Substitutions in a nanobody against a Ramlibacter surface antigen domain

The starting design is a 113-residue nanobody that sits with all three CDR loops against a surface antigen domain-containing protein from Ramlibacter.

Target, possibly one domain of the protein: MQPLAWTLLAGLGVACPLAWSQGVRSAQDTPLAMFDDEDIRLMQGAIQQALDSGQRVEWRNDKTRSRGTATPSPAATENCRNLAVENRHKSKVGNMKYQFCKVDGTWKAVS

Starting nanobody: QVQLQESGGGLVQAGGSLRLSCAASGNISSILMMGWYRQAPGKEREFVAAIILEDLPDYADSVKGRFTISRDNAKNTVYLQMNSLKPEDTAVYYCASGSRLYWGQGTQVTVSS

Predicted structure:
Amino acid sequence: MQPLAWTLLAGLGVACPLAWSQGVRSAQDTPLAMFDDEDIRLMQGAIQQALDSGQRVEWRNDKTRSRGTATPSPAATENCRNLAVENRHKSKVGNMKYQFCKVDGTWKAVS
Amino acid sequence: QVQLQESGGGLVQAGGSLRLSCAASGNISSILMMGWYRQAPGKEREFVAAIILEDLPDYADSVKGRFTISRDNAKNTVYLQMNSLKPEDTAVYYCASGSRLYWGQGTQVTVSS
Repeated sequence: MQPLAWTLLAGLGVACPLAWSQGVRSAQDTPLAMFDDEDIRLMQGAIQQALDSGQRVEWRNDKTRSRGTATPSPAATENCRNLAVENRHKSKVGNMKYQFCKVDGTWKAVS
Repeated sequence: QVQLQESGGGLVQAGGSLRLSCAASGNISSILMMGWYRQAPGKEREFVAAIILEDLPDYADSVKGRFTISRDNAKNTVYLQMNSLKPEDTAVYYCASGSRLYWGQGTQVTVSS
């Protein structure tokens, strides 16, 4: 193994101090990154139900201390709906916005 | 048991592009979300991007607009297309399941100025 060649690449060739030290944000704390498979199934179900009904849907998993909401609203395009997704895992909160459009009877995220 | 294998890392000049792949094998039918994380020297591992099923992506703010996650379930593979690379993107990139129970070995990405 030649670890010396690898160390030469890591330390000295990078000269952009502004972007490295100050612009890097830790995203380890996003709720989505912490969700287990049951959390994901609950969230997906809530999204599907909100899109189908046009009404806000909540979900909760007390085992993981996770929860969320899916809140639809009208989109400008007739066959689409906007969806605000709030996720929580313990003390962390994340918000995502999507637009879904119905394609061949199935909701697909377009943005 | 799930195995994840990253590939596609390498050395690239700033402004360049790379495409990472994460091939999954084993009992993968229960994996609903896959993600990419990265760890630079001396820093904690941080979230980069995740995809639920084939078409619900999420991104860290620092990569949004430059990176695209996609998934091909027929190939059991998740991709991370990285455009407009910057030196601060230099890190070991890891693929993980949504539960983070399963991790790949990592692939090095080095962006030189």

Every structure and every effect on binding described here is computed, and none has been measured. Numbering runs sequentially along each chain, without an antibody scheme, and residues belong to the binder unless called the target's.

In CDR1, Leu32 and Met33 cover target Leu32, Ile40 and Arg41. In CDR2, Ile52 and Leu53 meet the target helix bearing Met43 and Gln44, while Leu56, Pro57 and Asp58 follow the target strand bearing Met96, Tyr98 and Phe100. From CDR3, Arg100 reaches target Ala33 and Met34.

What does D58Y+L101K do? Predicted binding is greatly improved, and this variant becomes the parent, the design on which further substitutions are made. Tyr58 keeps the aspartate's contacts with target Leu32 and Met96 and adds target Thr30. Lys101 forms a salt bridge with target Asp37, where leucine had no steady partner. The binder shifts, gaining contacts with target Gln44 and Ile47. A ring on a nonpolar patch and a positive charge beside an acid both seem suitable, but their shares cannot be separated.

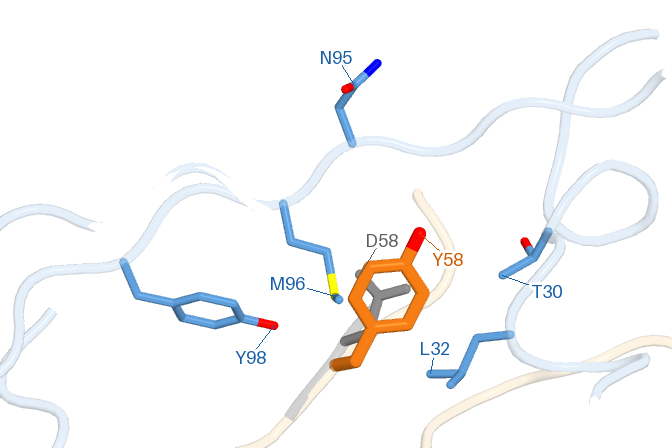
D58Y is shown near target Thr30, Leu32 and Met96, with the old side chain gray, the new one orange and target residues blue. The close-ups each come from a single predicted structure, whose polar contacts are dashed; the text follows the consensus of the predictions, so the two can differ.

How does L32R+S99K fare? It is expected to hurt. Leu32 lay against target Asp37, Ile40 and Arg41, whereas arginine loses the first two and brings its charge close to the third, suggesting repulsion despite a hydrogen bond to target Gln44. In CDR3, Lys99 also gives up serine's hydrogen bond to target Asp37.

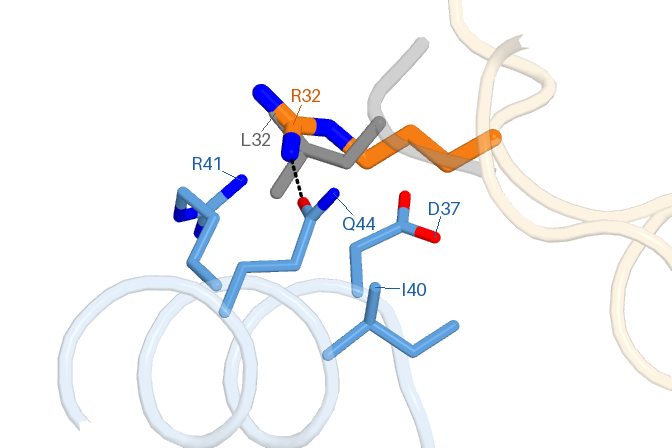
L32R is shown with target Asp37, Ile40, Arg41 and Gln44.

What about M33L+S99N? Predicted binding is reduced. Leu33 touches target Leu32 and Ile40 as methionine did, and Asn99 still hydrogen bonds to target Asp37. The binder moves, trading Leu53's contact with target Ile47 for a salt bridge between Glu54 and target Lys108. These contacts offer no clear explanation.

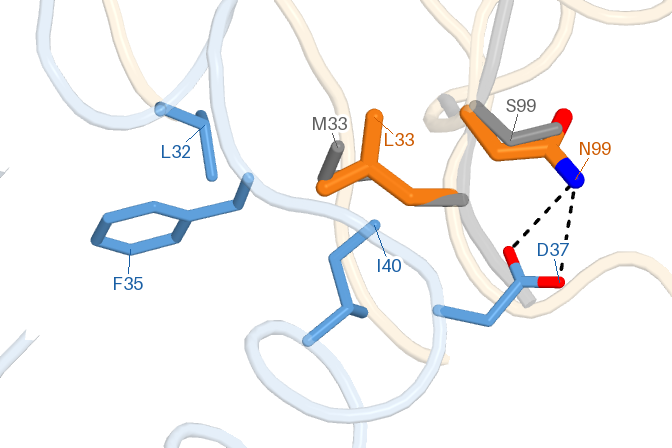
M33L+S99N appears near target Leu32, Asp37 and Ile40, with the parent laid onto the new pose.

What follows from Y58N+S99T? The pair is predicted to be harmful. Asn58 stays against target Leu32 and Met96 but no longer reaches target Thr30, and Thr99 touches target Asp37 without serine's hydrogen bond. Either the missing ring or the missing bond could be responsible.

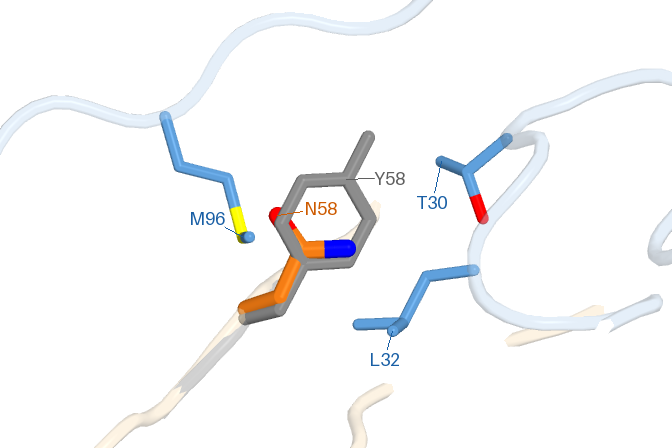
Y58N appears beside target Thr30, Leu32 and Met96, with the parent laid onto the new pose.

What happens with L56D in CDR2? It is expected to reduce affinity sharply. Leu56 rests against the rings of target Tyr98 and Phe100, and with aspartate the binder cannot be placed reliably. A short, charged side chain is probably costly to bury on this hydrophobic surface.

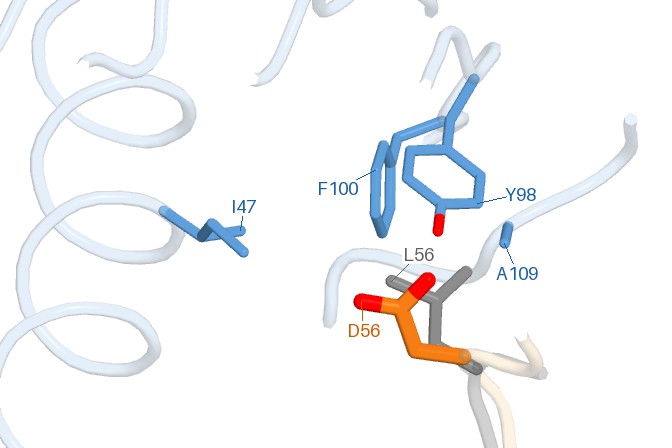
L56D is laid onto the parent's pose, near target Ile47, Tyr98 and Phe100.

How does Y58F+G98Y compare with the parent? Predicted binding is reduced. Lacking the hydroxyl, Phe58 exchanges target Thr30 for target Met43 as the binder shifts. In CDR3, Gly98 only grazed target Phe35 and Ile40, while the new tyrosine presses on target Asp37. The lost hydroxyl or the added bulk may disturb the fit.

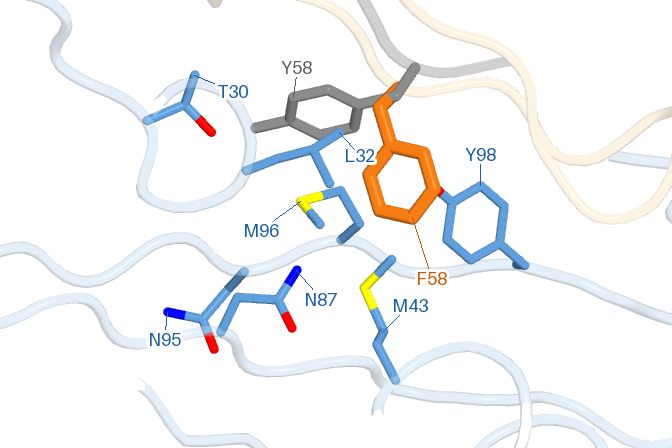
Y58F is shown among target Thr30, Leu32, Met43 and Met96.

What is the effect of R100G? It is predicted to be very harmful. Arginine hydrogen bonded to the backbone of target Ala33 and lay along target Met34. Glycine makes no lasting contact, and the binder also loses a hydrogen bond to target Gln44 and its contact with target Ile47. The long side chain seems to steady the wider pose.

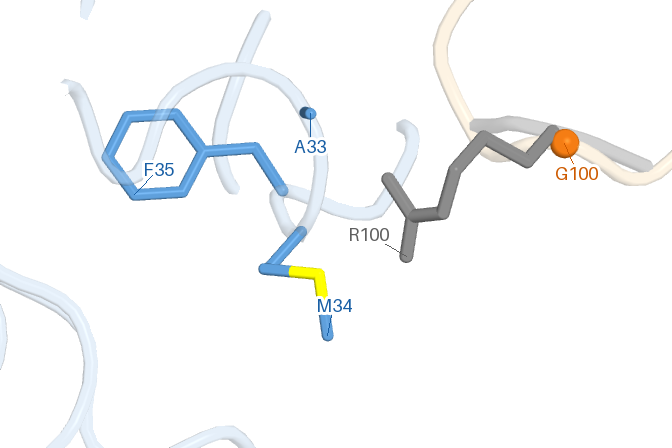
R100G is shown beside target Ala33, Met34 and Phe35.

And S99G+R100Y? This variant is expected to hurt. Tyr100 preserves arginine's contacts with target Ala33 and Met34, while Gly99 replaces the hydrogen bond to target Asp37 with a backbone bond to target Phe35. The same distant contacts with target Gln44 and Ile47 disappear, which may account for the decline.

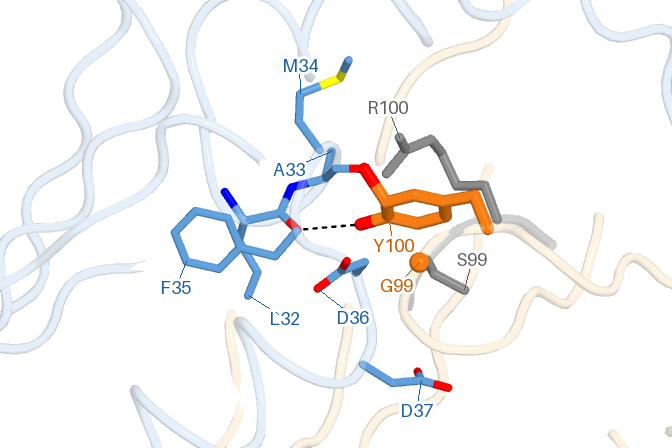
S99G+R100Y appears along target Leu32 to Asp37, with the parent laid onto the new pose.

What does S29R+G98S bring? Predicted binding is improved, making this the new parent. Ser98 gives target Asp37 a hydrogen bond that glycine did not, and Ser99 switches from that aspartate to the backbone of target Phe35. Here too the contacts with target Gln44 and Ile47 are lost, so they appear dispensable. Position 29 in CDR1 has no steady partner before or after, although no variant separates its effect from that of Ser98.

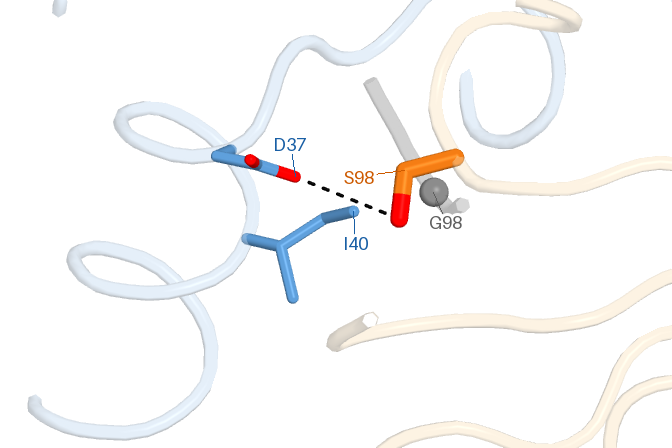
G98S is shown with target Asp37 and Ile40.

What comes of L32P? It is expected to enhance affinity and is carried forward. Proline touches target Asp37, Ile40 and Arg41 just as leucine did, and nearby Ser30 gains a backbone hydrogen bond to target Arg41. Because proline restricts the backbone, it may hold CDR1 in a shape that suits this helix.

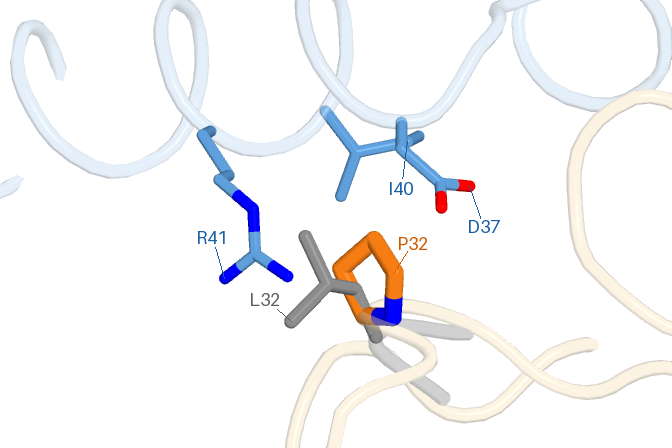
L32P is shown against target Asp37, Ile40 and Arg41.

How does S99Y+R100K turn out? It is predicted to be harmful. Tyr99 keeps the backbone bond to target Phe35 and adds contact with target Met34. However, Arg100 in this parent forms a salt bridge with target Asp29, whereas lysine merely brushes target Ala33 and Met34. CDR1 also loses hold of target Arg41. Positive charge alone may be insufficient at position 100.

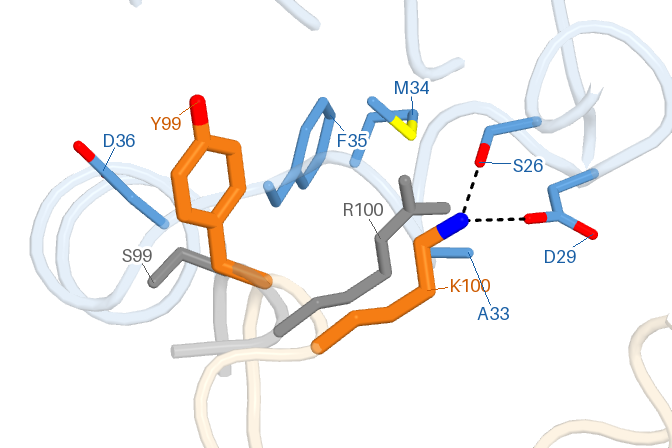
S99Y+R100K is shown with target Asp29, Ala33, Met34 and Phe35.

What about P32Q+R100I? Predicted binding is greatly reduced. Gln32 makes a backbone hydrogen bond to target Asp37 but leaves target Arg41, as does Ser30. Ile100 cannot form the salt bridge to target Asp29 and hardly reaches the surface. Loosening two loops together could explain the size of the drop.

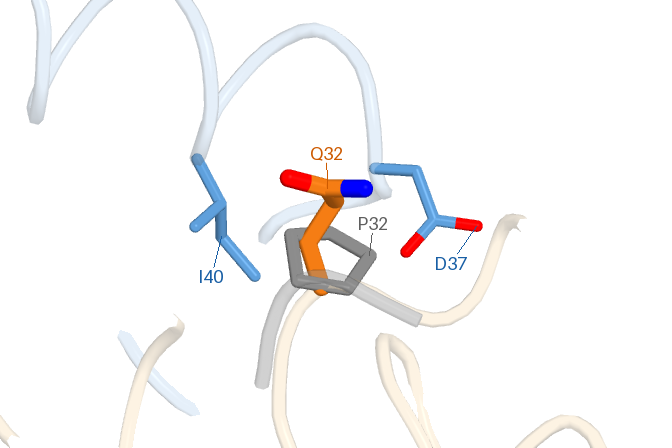
P32Q appears near target Asp37 and Ile40, with the parent laid onto the new pose.

What does L56K do? It is expected to hurt severely. Leucine's fit against target Tyr98 and Phe100 gives way to an uncertain placement of the whole binder. Since both aspartate and lysine have this effect, the patch apparently rejects charge of either sign.

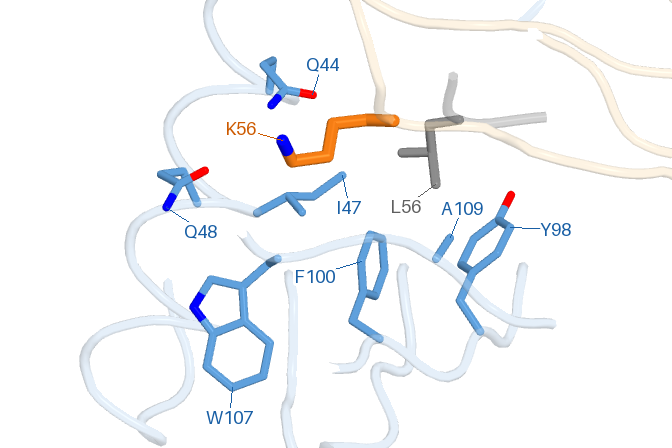
L56K is shown near target Ile47, Tyr98, Phe100 and Trp107.

Where does P57N+Y58F lead? It is expected to reduce affinity greatly. Pro57 made a backbone hydrogen bond to target Tyr98, which asparagine scarcely contacts. Phe58 loses tyrosine's hydrogen bond to the backbone of target Asn95 and again moves toward target Met43. Together, those two bonds probably align CDR2 with the strand.

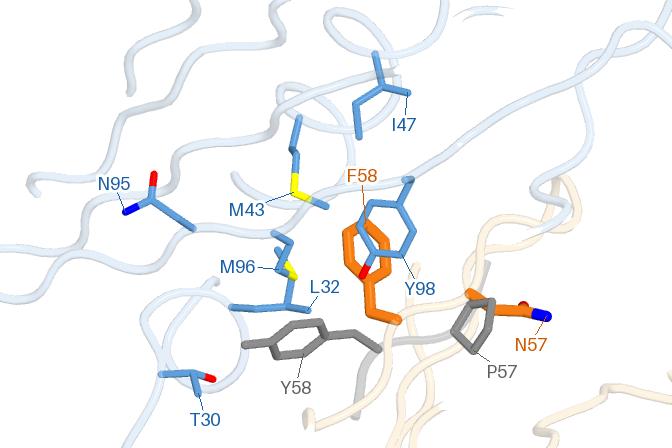
P57N+Y58F is shown with target Met43, Asn95, Met96 and Tyr98.

What is the result of I52V? It is predicted to be very harmful. Isoleucine sat against target Leu32 and Met43, while valine, one carbon smaller, meets target Ile40 and Gln44 in a shifted pose. This hydrophobic site seems to require isoleucine's reach, so even a conservative substitution can matter.

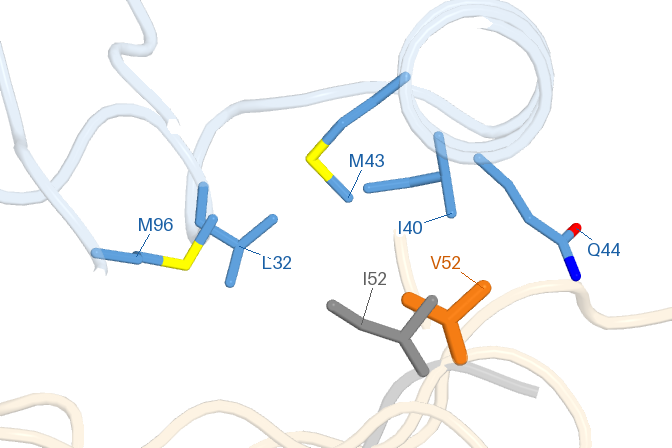
I52V is shown among target Leu32, Ile40, Met43 and Gln44.

How does S30W+L56F fare? Predicted binding is much reduced. Trp30 loses the backbone hydrogen bond to target Arg41. Phe56 keeps target Phe100 but leaves target Tyr98 for target Gln44 and Ile47, and Ile52 slips off target Leu32. Extra bulk plausibly displaces the binder, though either substitution could be the cause.

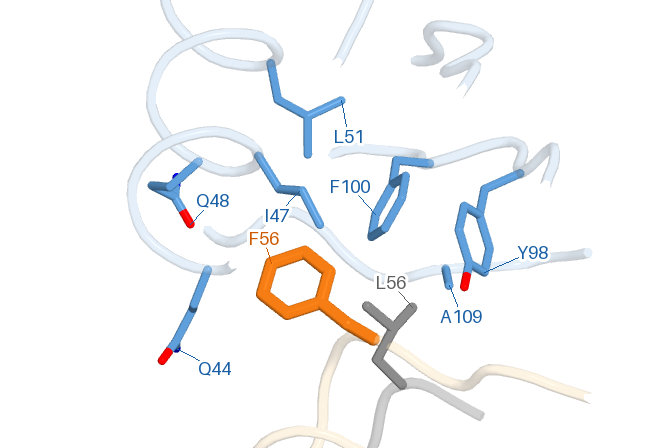
L56F is shown with target Gln44, Ile47, Tyr98 and Phe100.

What happens with L53G+S99K? It is expected to help, and it becomes the parent. Gly53 gives up most of leucine's contact with target Gln44. Lys99 retains the backbone bond to target Phe35 and extends along target Met34, Phe35 and Asp36, while Ile52 gains target Met96 and Ser98 settles against target Asp37. S99K earlier accompanied L32R in a predicted loss, so its value may depend on context, or its partners may decide both outcomes.

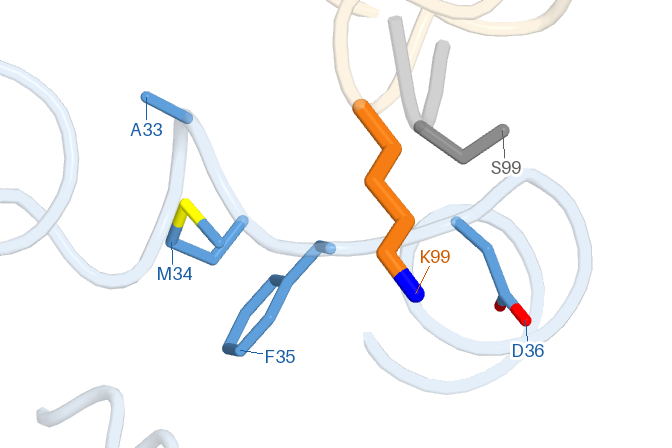
S99K is shown beside target Ala33, Met34, Phe35 and Asp36.

What does Y58V change? Predicted binding is reduced. Valine still touches target Leu32 and Met96 but cannot supply the hydrogen bond to target Asn95, and the packing just gained by Ile52 and Ser98 disappears. This single substitution suggests that tyrosine's length and hydroxyl offer more than a small nonpolar group can.

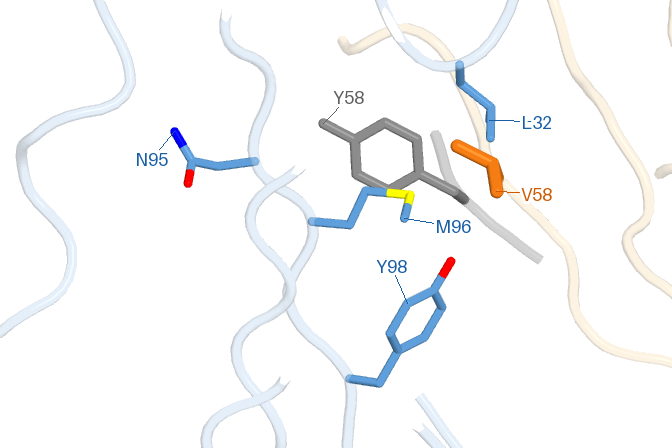
Y58V is shown with target Leu32, Asn95, Met96 and Tyr98.

The best design overall carries S29R+L32P+L53G+D58Y+G98S+S99K+L101K. Its interface is modelled with confidence, and its predicted binding is greatly improved over the start.

Final nanobody: QVQLQESGGGLVQAGGSLRLSCAASGNIRSIPMMGWYRQAPGKEREFVAAIIGEDLPYYADSVKGRFTISRDNAKNTVYLQMNSLKPEDTAVYYCASSKRKYWGQGTQVTVSS

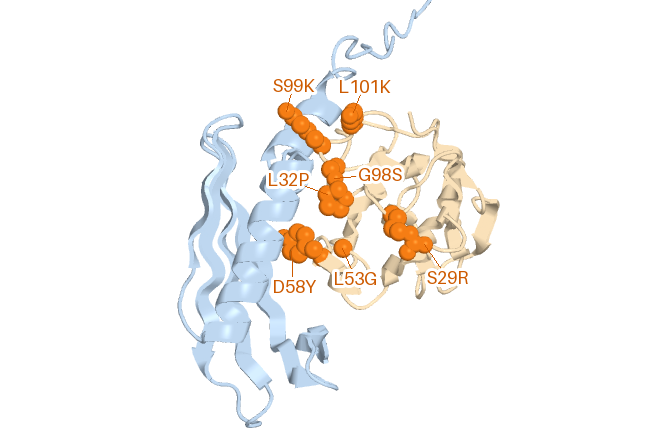
The whole final complex shows the target in pale blue and the binder in pale orange, with side chains that differ from the start as orange spheres.

What, then, does this target want from a binder? The predictions favor a closely fitted hydrophobic CDR2: isoleucine at 52 against target Leu32 and Met43, leucine at 56 against target Tyr98 and Phe100, and Pro57 and Tyr58 hydrogen bonding to the target strand. In CDR1 they favor proline at 32 against the helix. In CDR3 they favor designs with a small hydrogen bond donor at 98 facing target Asp37 and a backbone bond from 99 to target Phe35. Arginine is preferred at 100, since every variant replacing it has lower predicted binding, although it is not among the final model's main contacts.

The predictions argue against charge at 56, a shorter side chain at 52 and removing the tyrosine at 58. With less certainty, because the evidence comes from paired substitutions, they also discourage a positive charge beside target Arg41 and bulky rings at 30, 56 or 98.